# A nanobody at the strand edge of a bacterial metallopeptidase domain

An exposed protein strand poses a particular recognition problem. Its backbone offers hydrogen bonds to almost any extended chain, so a binder must find selectivity in the neighbouring side chains. In this target, a bacterial metallopeptidase domain-containing protein, those neighbours included aromatic rings and a polar cluster of histidines around a glutamate. The binder was a 114-residue nanobody.

Target sequence: MSRKLLGLFISFAIAGLMQSSAFALDLRWQSNPILVCLPPNPNSTLMKQAFQEWQKVTKDKVTFNFLTADSCPNAKITVSYAPNKTKSLTSYSYRGNYFTKANIEMGLLTKEGNPAPKDVLLLLMEHEIGHAIGITGHTNTPKSVMQPTVKAGYTITNDSINEVYRLYK

Starting nanobody: QVQLVESGGGLVQAGGSLRLSCAASGSTSSYTIIGWYRQAPGKQRELVAAIISLEIIAYADSVKGRFTLSRDNAKNTVYLQMNSLKPEDTAVYYCNVASSYEYWGQGTQVTVSS

Here is the predicted structure of the unmutated complex.
């Protein structure tokens, strides 16, 4: 019995619906600097530092301006803090290949449910910012802040920097 | 193998709300992209909203602020809450699961009358 006819039908279905890979598109912010709205909150000093680390390690491939206010209607990235959550959430909108707006809700607890120490919290903030600038996946690179779980002593590693460079040509 | 069952479509007046549900049978892990697409007559299917990971939700710009995607991990179900509906939201809405394999629901009609 020949199996060639089944193979042809499978190929046939694939050709018609290539948009099925929902997030194969690379997304980036259209221009620098990216306006960030930070709420008037003690954690916003650390959050600003986390944004600035991405700007530094990417050698200004992404750049940020900051406003401190309860609401910034024209900001591209907004931040909120969830002191009782262990998980953070980045939600964004896009049009074509460009982000239009993003919100980062920062969870302030460790996985164990304790308040995150400042050194760990900084790295968690760097992790979420990585998502908000276009890094959609995680890495297995040792000690990368873009690993699924972040620990003290981690850093933004070269693979993550190169991904930003690839997205922001 | 995953099967997807959509529900919650229907006819609604402009300004109204609907909640779509997509229940998955089988395993959909946290690495699975789960989302909603829509297709209006004569138009290409477009992404509406998707959970990319536990940490990332994406929305088409045209629905941001009006639609909210959420997930009930215990029930393997995602929900699309659609508020402030407009006639241009009229379409067949499809649930999609993309991981190692891709699965589509059969679609649910949403019709928004003016």
């Amino acid at each position: 019995m020949s199996r060639k006819l089944l193979g042809l039908f499978i190929s046939f279905a694939i050709a018609g619906l290539m948009q099925s890979s929902a997030f194969a598109l690379d997304l980036r912010w259209q221009s620098n600097p990216i306006l960030v709205c930070l709420p008037p909150n003690p954690n916003s000093t650390l959050m600003k530092q986390a944004f600035q680390e991405w700007q530094k390690v990417t050698k200004d491939k992404v750049t940020f301006n900051f406003l401190t206010a309860d609401s910034c209607p024209n900001a591209k990235i907004t931040v909120s803090y969830a002191p009782n959550k262990t998980k953070s959430l980045t939600s964004y909108s896009y049009r074509g290949n460009y982000f239009t707006k993003a919100n980062i809700e920062m969870g302030l607890l460790t996985k164990e449910g304790n308040p995150a120490p400042k050194d760990v919290l900084l790295l968690l903030m760097e992790h979420e910012i990585g998502h908000a600038i276009g890094i959609t996946g995680h890495t297995n690179t040792p000690k990368s802040v873009m690993q699924p779980t972040v620990k003290a002593g981690y850093t933004i590693t070269n693979d993550s920097i190169n991904e930003v460079y690839r997205l922001y040509k | 193998q995953v099967q997807l069952v959509e529900s919650g479509g229907g006819l609604v007046q402009a300004g109204g709300s609907l909640r779509l549900s997509c229940a998955a049978s089988g395993s959909t892990s946290s690495y699975t992209i789960i989302g909603w697409y829509r297709q209006a007559p004569g138009k290409q299917r477009e992404l509406v909203a998707a959970i990319i990971s536990l940490e990332i939700i994406a929305y088409a710009d045209s629905v941001k602020g009006r639609f909210t995607l959420s997930r009930d991990n215990a029930k393997n179900t995602v929900y699309l809450q659609m508020n402030s509906l407009k006639p241009e939201d009229t379409a067949v809405y499809y649930c999609n699961v993309a991981s190692s394999y891709e699965y589509w629901g059969q679609g649910t009609q949403v019709t928004v009358s003016s």

All structures and outcomes described here came from computational prediction, and none from experiment. Residues are numbered sequentially along each chain, without an antibody numbering scheme.

In the starting model, the nanobody's second binding loop, CDR2, lay along the target's strand. Binder residues Glu55, Ile57, Tyr59 and the framework's Asp61 formed a ladder of backbone hydrogen bonds with target Thr90, Tyr92 and Tyr94. Glu55 also reached the target's histidines, while Ile33 in CDR1 rested against target Phe23. Each mutant was made from, and compared with, the best design so far, called the parent.

## 1. Position 101

Mutating the binder's tyrosine 101 to arginine strengthened the modelled interaction. This CDR3 position made no steady contact with the target as either residue, so the contacts did not explain the gain. Arg101 was carried forward.

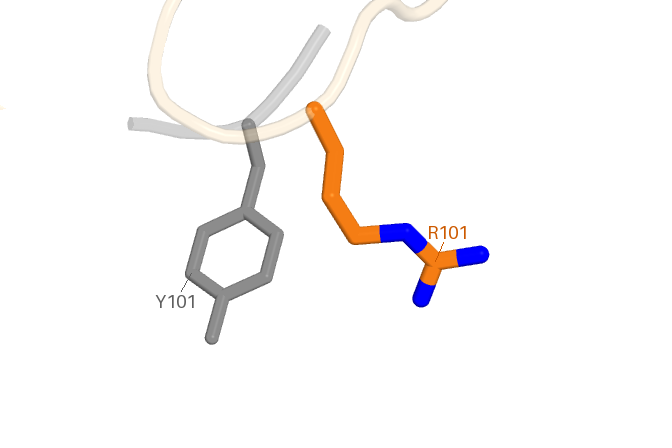
Tyrosine 101 to arginine, with the old side chain in gray and the new in orange; target residues, blue in these close-ups, were too distant to be drawn. Dashes in these pictures mark polar contacts in a single prediction; the discussion ignores those that don't recur across predictions.

## 2. Position 58

With alanine 58 changed to leucine in CDR2, the mutant ranked better. Alanine's methyl group had touched only target Tyr92, whereas leucine reached Leu27, Tyr92 and Tyr94. The larger side chain probably buried more of this hydrophobic patch, and the mutant became the parent.

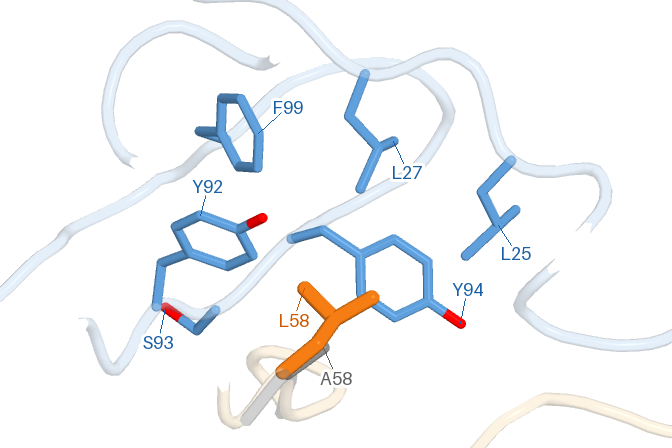
Alanine 58 to leucine, among target residues including Leu27, Tyr92 and Tyr94.

## 3. Position 58

Changing leucine 58 to phenylalanine made the modelled interaction far weaker. Leucine had fitted against target Leu27 and the two tyrosines, but the mutant could not be placed reliably on the target. A broad, rigid ring may have been too much for a space so close to the paired backbones. Leu58 stayed.

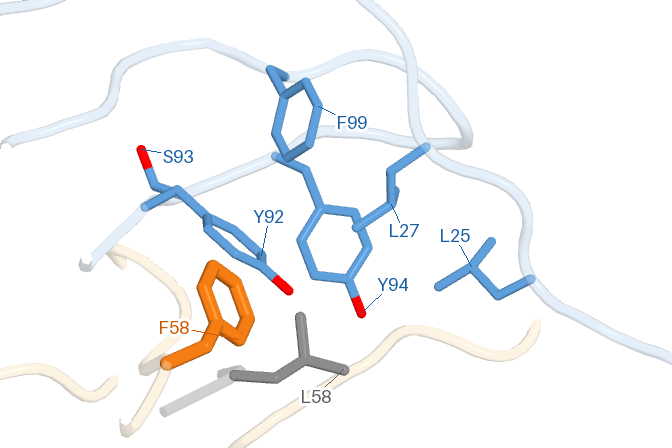
Leucine 58 to phenylalanine, with target Leu25, Leu27, Tyr92, Ser93, Tyr94 and Phe99.

## 4. Position 101

The mutation of arginine 101 to threonine left the ranking about the same. The pose shifted, although neither residue held a steady contact with the target. Since a small, neutral residue did as well, the earlier gain was unlikely to depend on positive charge. The parent kept Arg101.

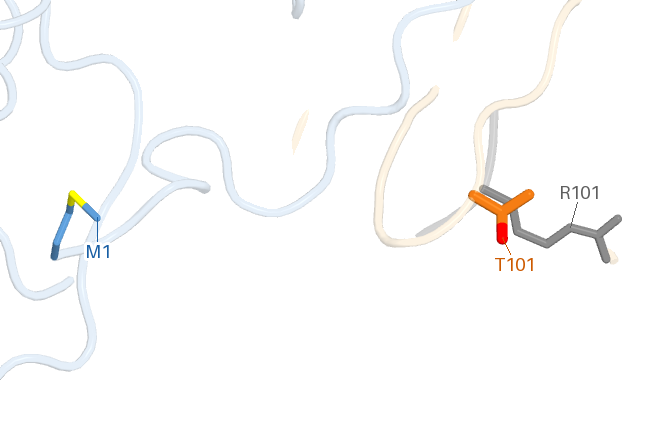
Arginine 101 to threonine, with target Met1.

## 5. Positions 33 and 101

A double mutant, isoleucine 33 to leucine and arginine 101 to tyrosine, ranked level with the parent. Leucine lay against target Phe23 as its isomer had, and position 101 remained without a steady partner. Restoring tyrosine might have been expected to undo the first gain. Either Leu33 compensated or position 101 mattered little in this background, and the pair could not distinguish these readings. Neither mutation was kept.

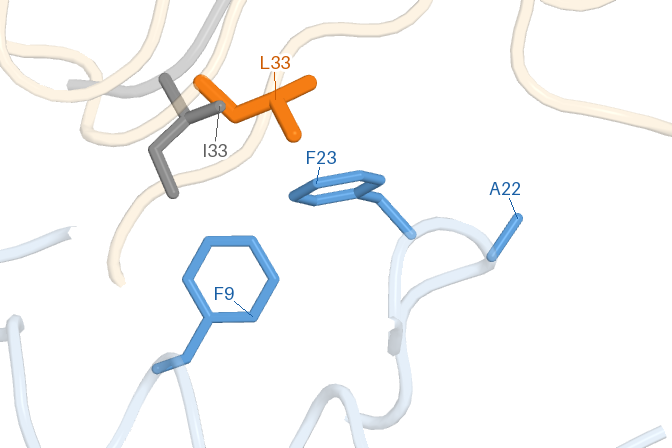
Isoleucine 33 to leucine, with target Phe9, Ala22 and Phe23.

## 6. Position 57

The modelled interaction grew stronger when isoleucine 57 was changed to leucine. This CDR2 residue retained its backbone hydrogen bonds to target Thr90 and Tyr92 and its contact with Leu89, and it now also met Ser91. Moving the branch one carbon away from the backbone apparently let the side chain lie more closely along the strand. Leu57 entered the parent.

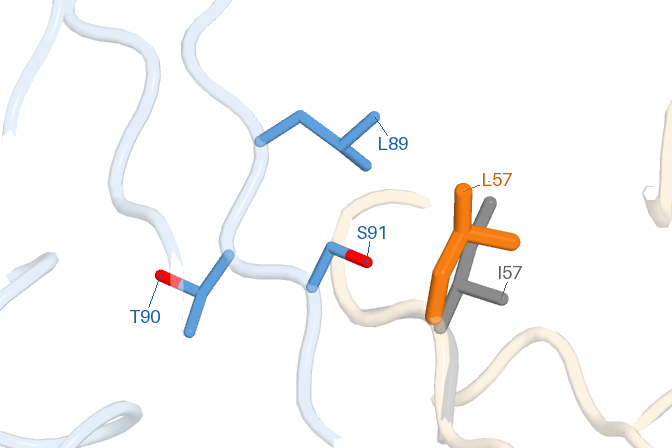
Isoleucine 57 to leucine, beside target Leu89, Thr90 and Ser91.

## 7. Position 33

Replacing isoleucine 33 with arginine gave a mutant that ranked better. Isoleucine had offered only nonpolar contact to target Phe23. Arginine preserved that contact and added hydrogen bonds to the backbone of target Ala22 and Phe23. Its hydrocarbon stem and hydrogen-donating tip plausibly suited a loop that presented both a ring and backbone carbonyls. Arg33 was retained.

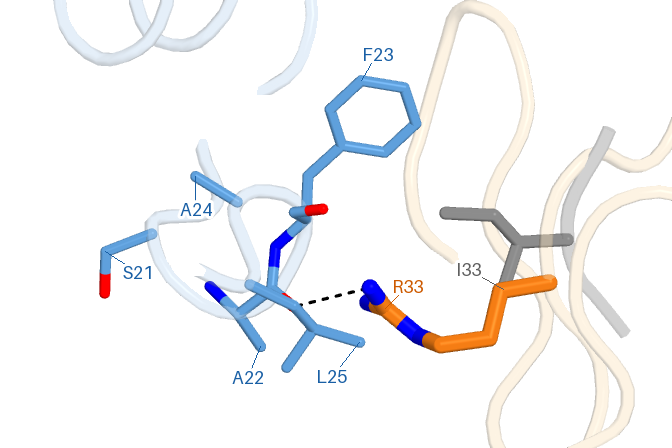
Isoleucine 33 to arginine, beside the target segment from Ser21 to Leu25.

## 8. Positions 57 and 59

Together, leucine 57 to phenylalanine and tyrosine 59 to proline ranked far worse. In the parent, these positions had bonded to the backbone of target Thr90, Tyr92 and Tyr94; the mutant yielded no trustworthy binding geometry. Proline lacks an amide hydrogen and could have broken the ladder, while phenylalanine could have crowded the strand. Neither could be blamed alone, and both were discarded.

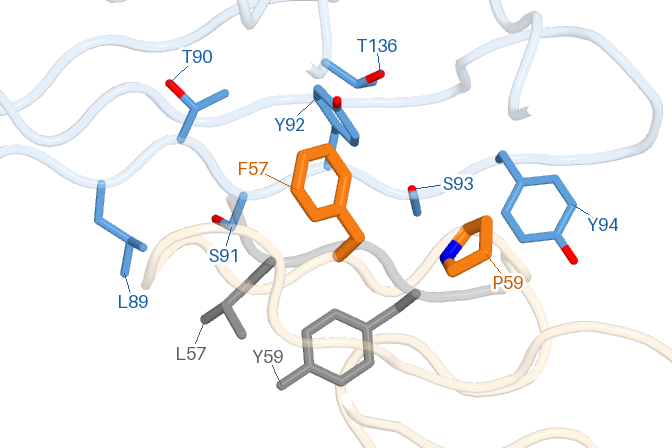
Leucine 57 to phenylalanine and tyrosine 59 to proline, laid onto the parent's pose, with target Leu89 through Tyr94 and Thr136.

## 9. Position 32

Mutating threonine 32 to isoleucine in CDR1 made no appreciable difference to the ranking. Threonine had only grazed target Phe23, and isoleucine found no steady partner, although binder Ile52 gained a contact with target Thr136. The position seemed too peripheral for added hydrophobicity to help. Thr32 remained.

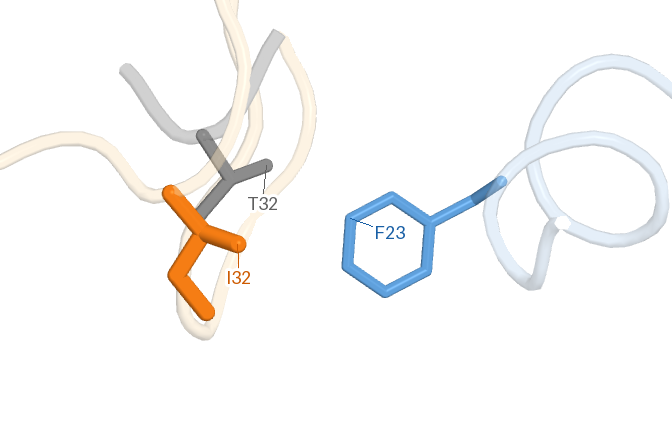
Threonine 32 to isoleucine, near target Phe23.

## 10. Position 59

The modelled interaction held steady when tyrosine 59 was changed to isoleucine. The backbone bonds to target Tyr92 and Tyr94 survived, and the new side chain touched Ser93. Elsewhere, binder Ile52 gained contact with target Thr136, but binder Ser53 lost its hydrogen bond to that residue's backbone. Binder Glu55 and Leu57 also stopped packing against target His138 and Leu89, respectively. The exchanges may have cancelled, and the parent kept Tyr59.

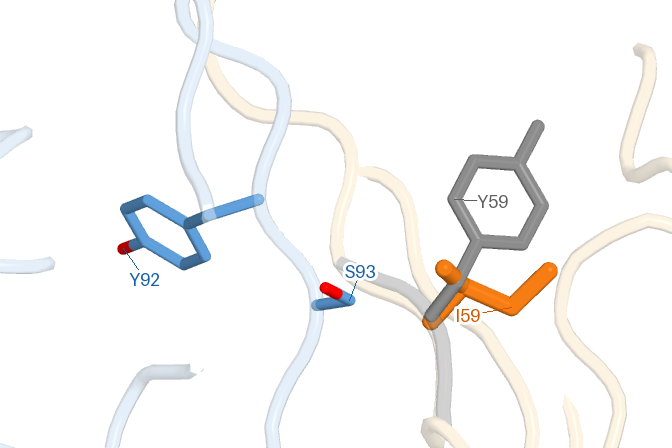
Tyrosine 59 to isoleucine, with target Tyr92 and Ser93.

## 11. Position 99

A mutant with serine 99 changed to asparagine ranked much like its parent. The CDR3 serine had been at the fringe of target Phe23, and the longer amide made no lasting contact. With little apparently gained or lost, the mutation was not kept.

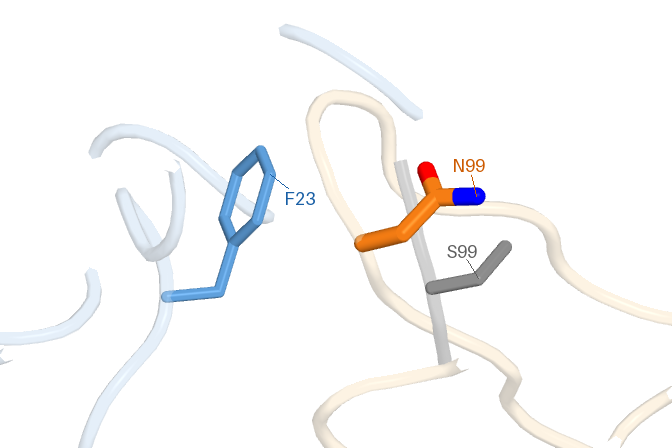
Serine 99 to asparagine, near target Phe23.

## 12. Positions 58 and 99

Combining leucine 58 to valine with serine 99 to leucine strengthened the modelled interaction. In this parent, Leu58 had touched target Leu27, Tyr92, Ser93 and Tyr94, whereas valine touched only the tyrosines. Leu99 had no steady partner, and binder Leu57 lost contact with target Leu89. The reduced contacts did not account for the gain. Valine's preference for strand conformations may have helped, but neither mutation was tested alone. Both were carried forward.

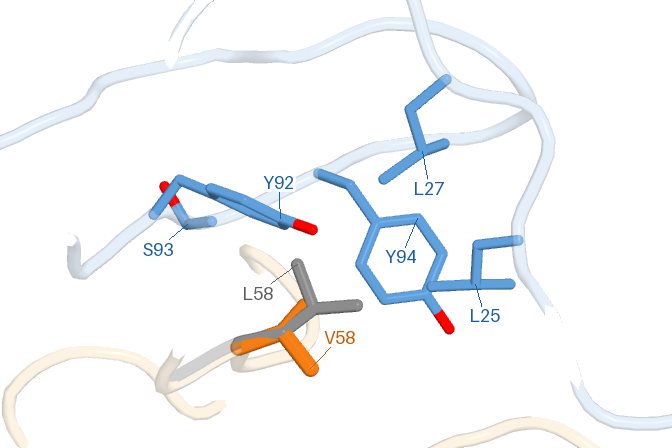
Leucine 58 to valine, with target Leu25, Leu27, Tyr92, Ser93 and Tyr94.

## 13. Position 57

The single mutation of leucine 57 to proline weakened the modelled interaction greatly. Leucine had touched target Ser91 and paired with the backbone of Thr90 and Tyr92, but the mutant had no dependable pose. Proline's ring removes the backbone hydrogen donor and restricts the chain's shape, either of which could have disrupted the pairing. Leu57 stayed.

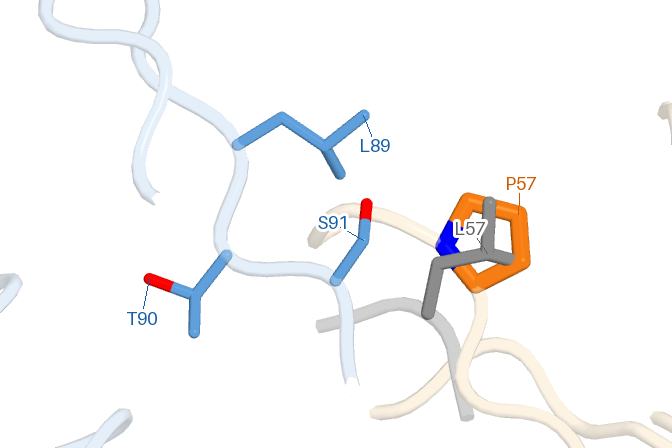
Leucine 57 to proline, laid onto the parent's pose, with target Leu89, Thr90 and Ser91.

## 14. Position 33

On changing arginine 33 to tyrosine, the design ranked worse. Tyrosine packed against target Phe23, and binder Leu57 regained contact with target Leu89. Arginine, by contrast, had only brushed Phe23 in this parent and no longer showed its earlier hydrogen bonds. The contacts therefore did not explain the decline, and they left the reason for arginine's advantage uncertain. Arg33 was kept.

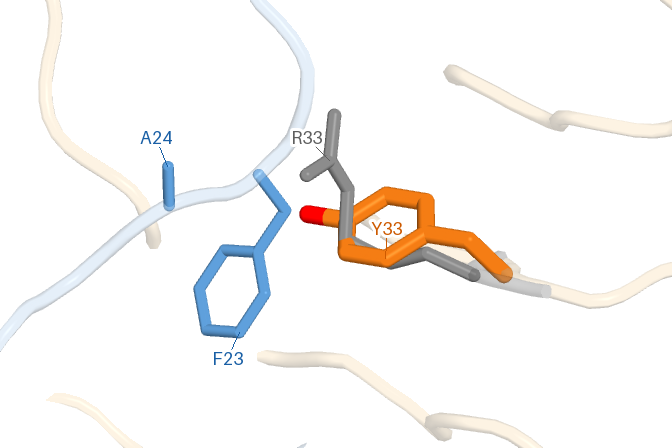
Arginine 33 to tyrosine, with target Phe23 and Ala24.

## 15. Position 59

Exchanging tyrosine 59 for glutamine left the modelled interaction essentially unchanged. Glutamine kept the backbone bonds to target Tyr92 and Tyr94 and touched Ser93. The pose shifted, bringing binder Ile52 and Val58 against target Leu25 and taking binder Lys64 off Ser93. Aromatic, aliphatic and polar residues had now ranked alike here, suggesting that this position contributed mainly through its backbone. Tyr59 remained.

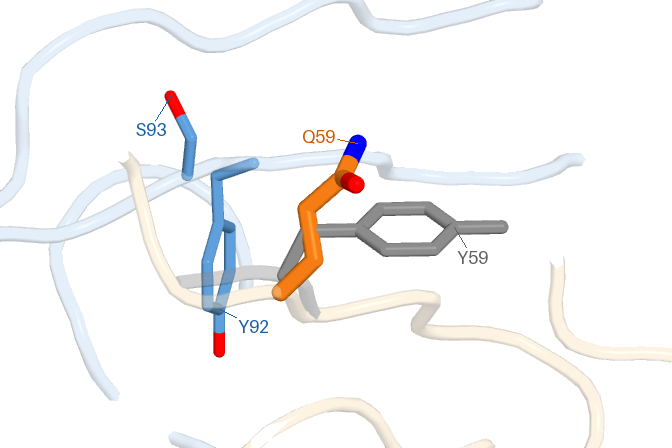
Tyrosine 59 to glutamine, with target Tyr92 and Ser93.

## The resulting design

The best design was mutant 12, which ranked far better than the starting nanobody and had a confidently predicted interface. It differed from the start at Arg33, Leu57, Val58, Leu99 and Arg101.

Final nanobody: QVQLVESGGGLVQAGGSLRLSCAASGSTSSYTRIGWYRQAPGKQRELVAAIISLEILVYADSVKGRFTLSRDNAKNTVYLQMNSLKPEDTAVYYCNVALSREYWGQGTQVTVSS

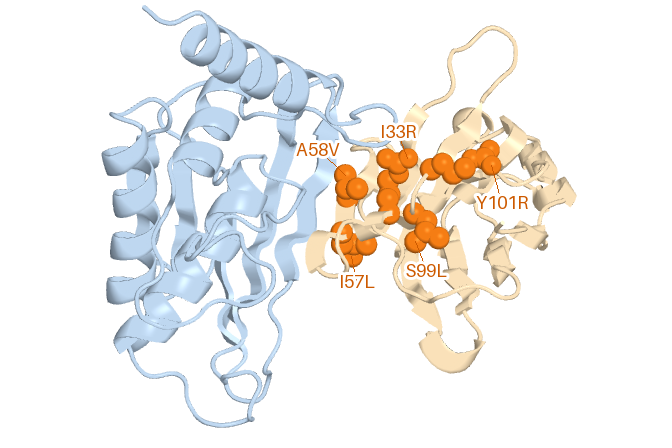
The whole final complex, with the target in pale blue, the binder in pale orange and the side chains that differ from the start as orange spheres.

## What the predictions favored

The predictions favored an unbroken strand pairing between binder positions 55, 57, 59 and 61 and target Thr90, Tyr92 and Tyr94. Along it, leucine was preferred at 57, and a medium-sized aliphatic residue, leucine or valine, suited 58 against the target's tyrosines. Position 59 accepted tyrosine, isoleucine or glutamine.

Other binder contacts in the final model were never varied, so their requirements remained untested. Glu55 hydrogen-bonded to target His127, His131 and His138, despite the nearby like charge of Glu128. Ile56 lay against target Tyr92, His131 and Thr136, Leu47 met target Leu25 and Tyr94, and Asp61 formed a salt bridge with target Arg95.

Away from the strand, arginine was the preferred residue at binder position 33, though its contacts did not persist. Positions 32, 99 and 101 showed no steady contact to build on. The predictions argued against tyrosine at 33 and, most strongly, against phenylalanine at 58, proline at 57, and the combination of phenylalanine at 57 with proline at 59.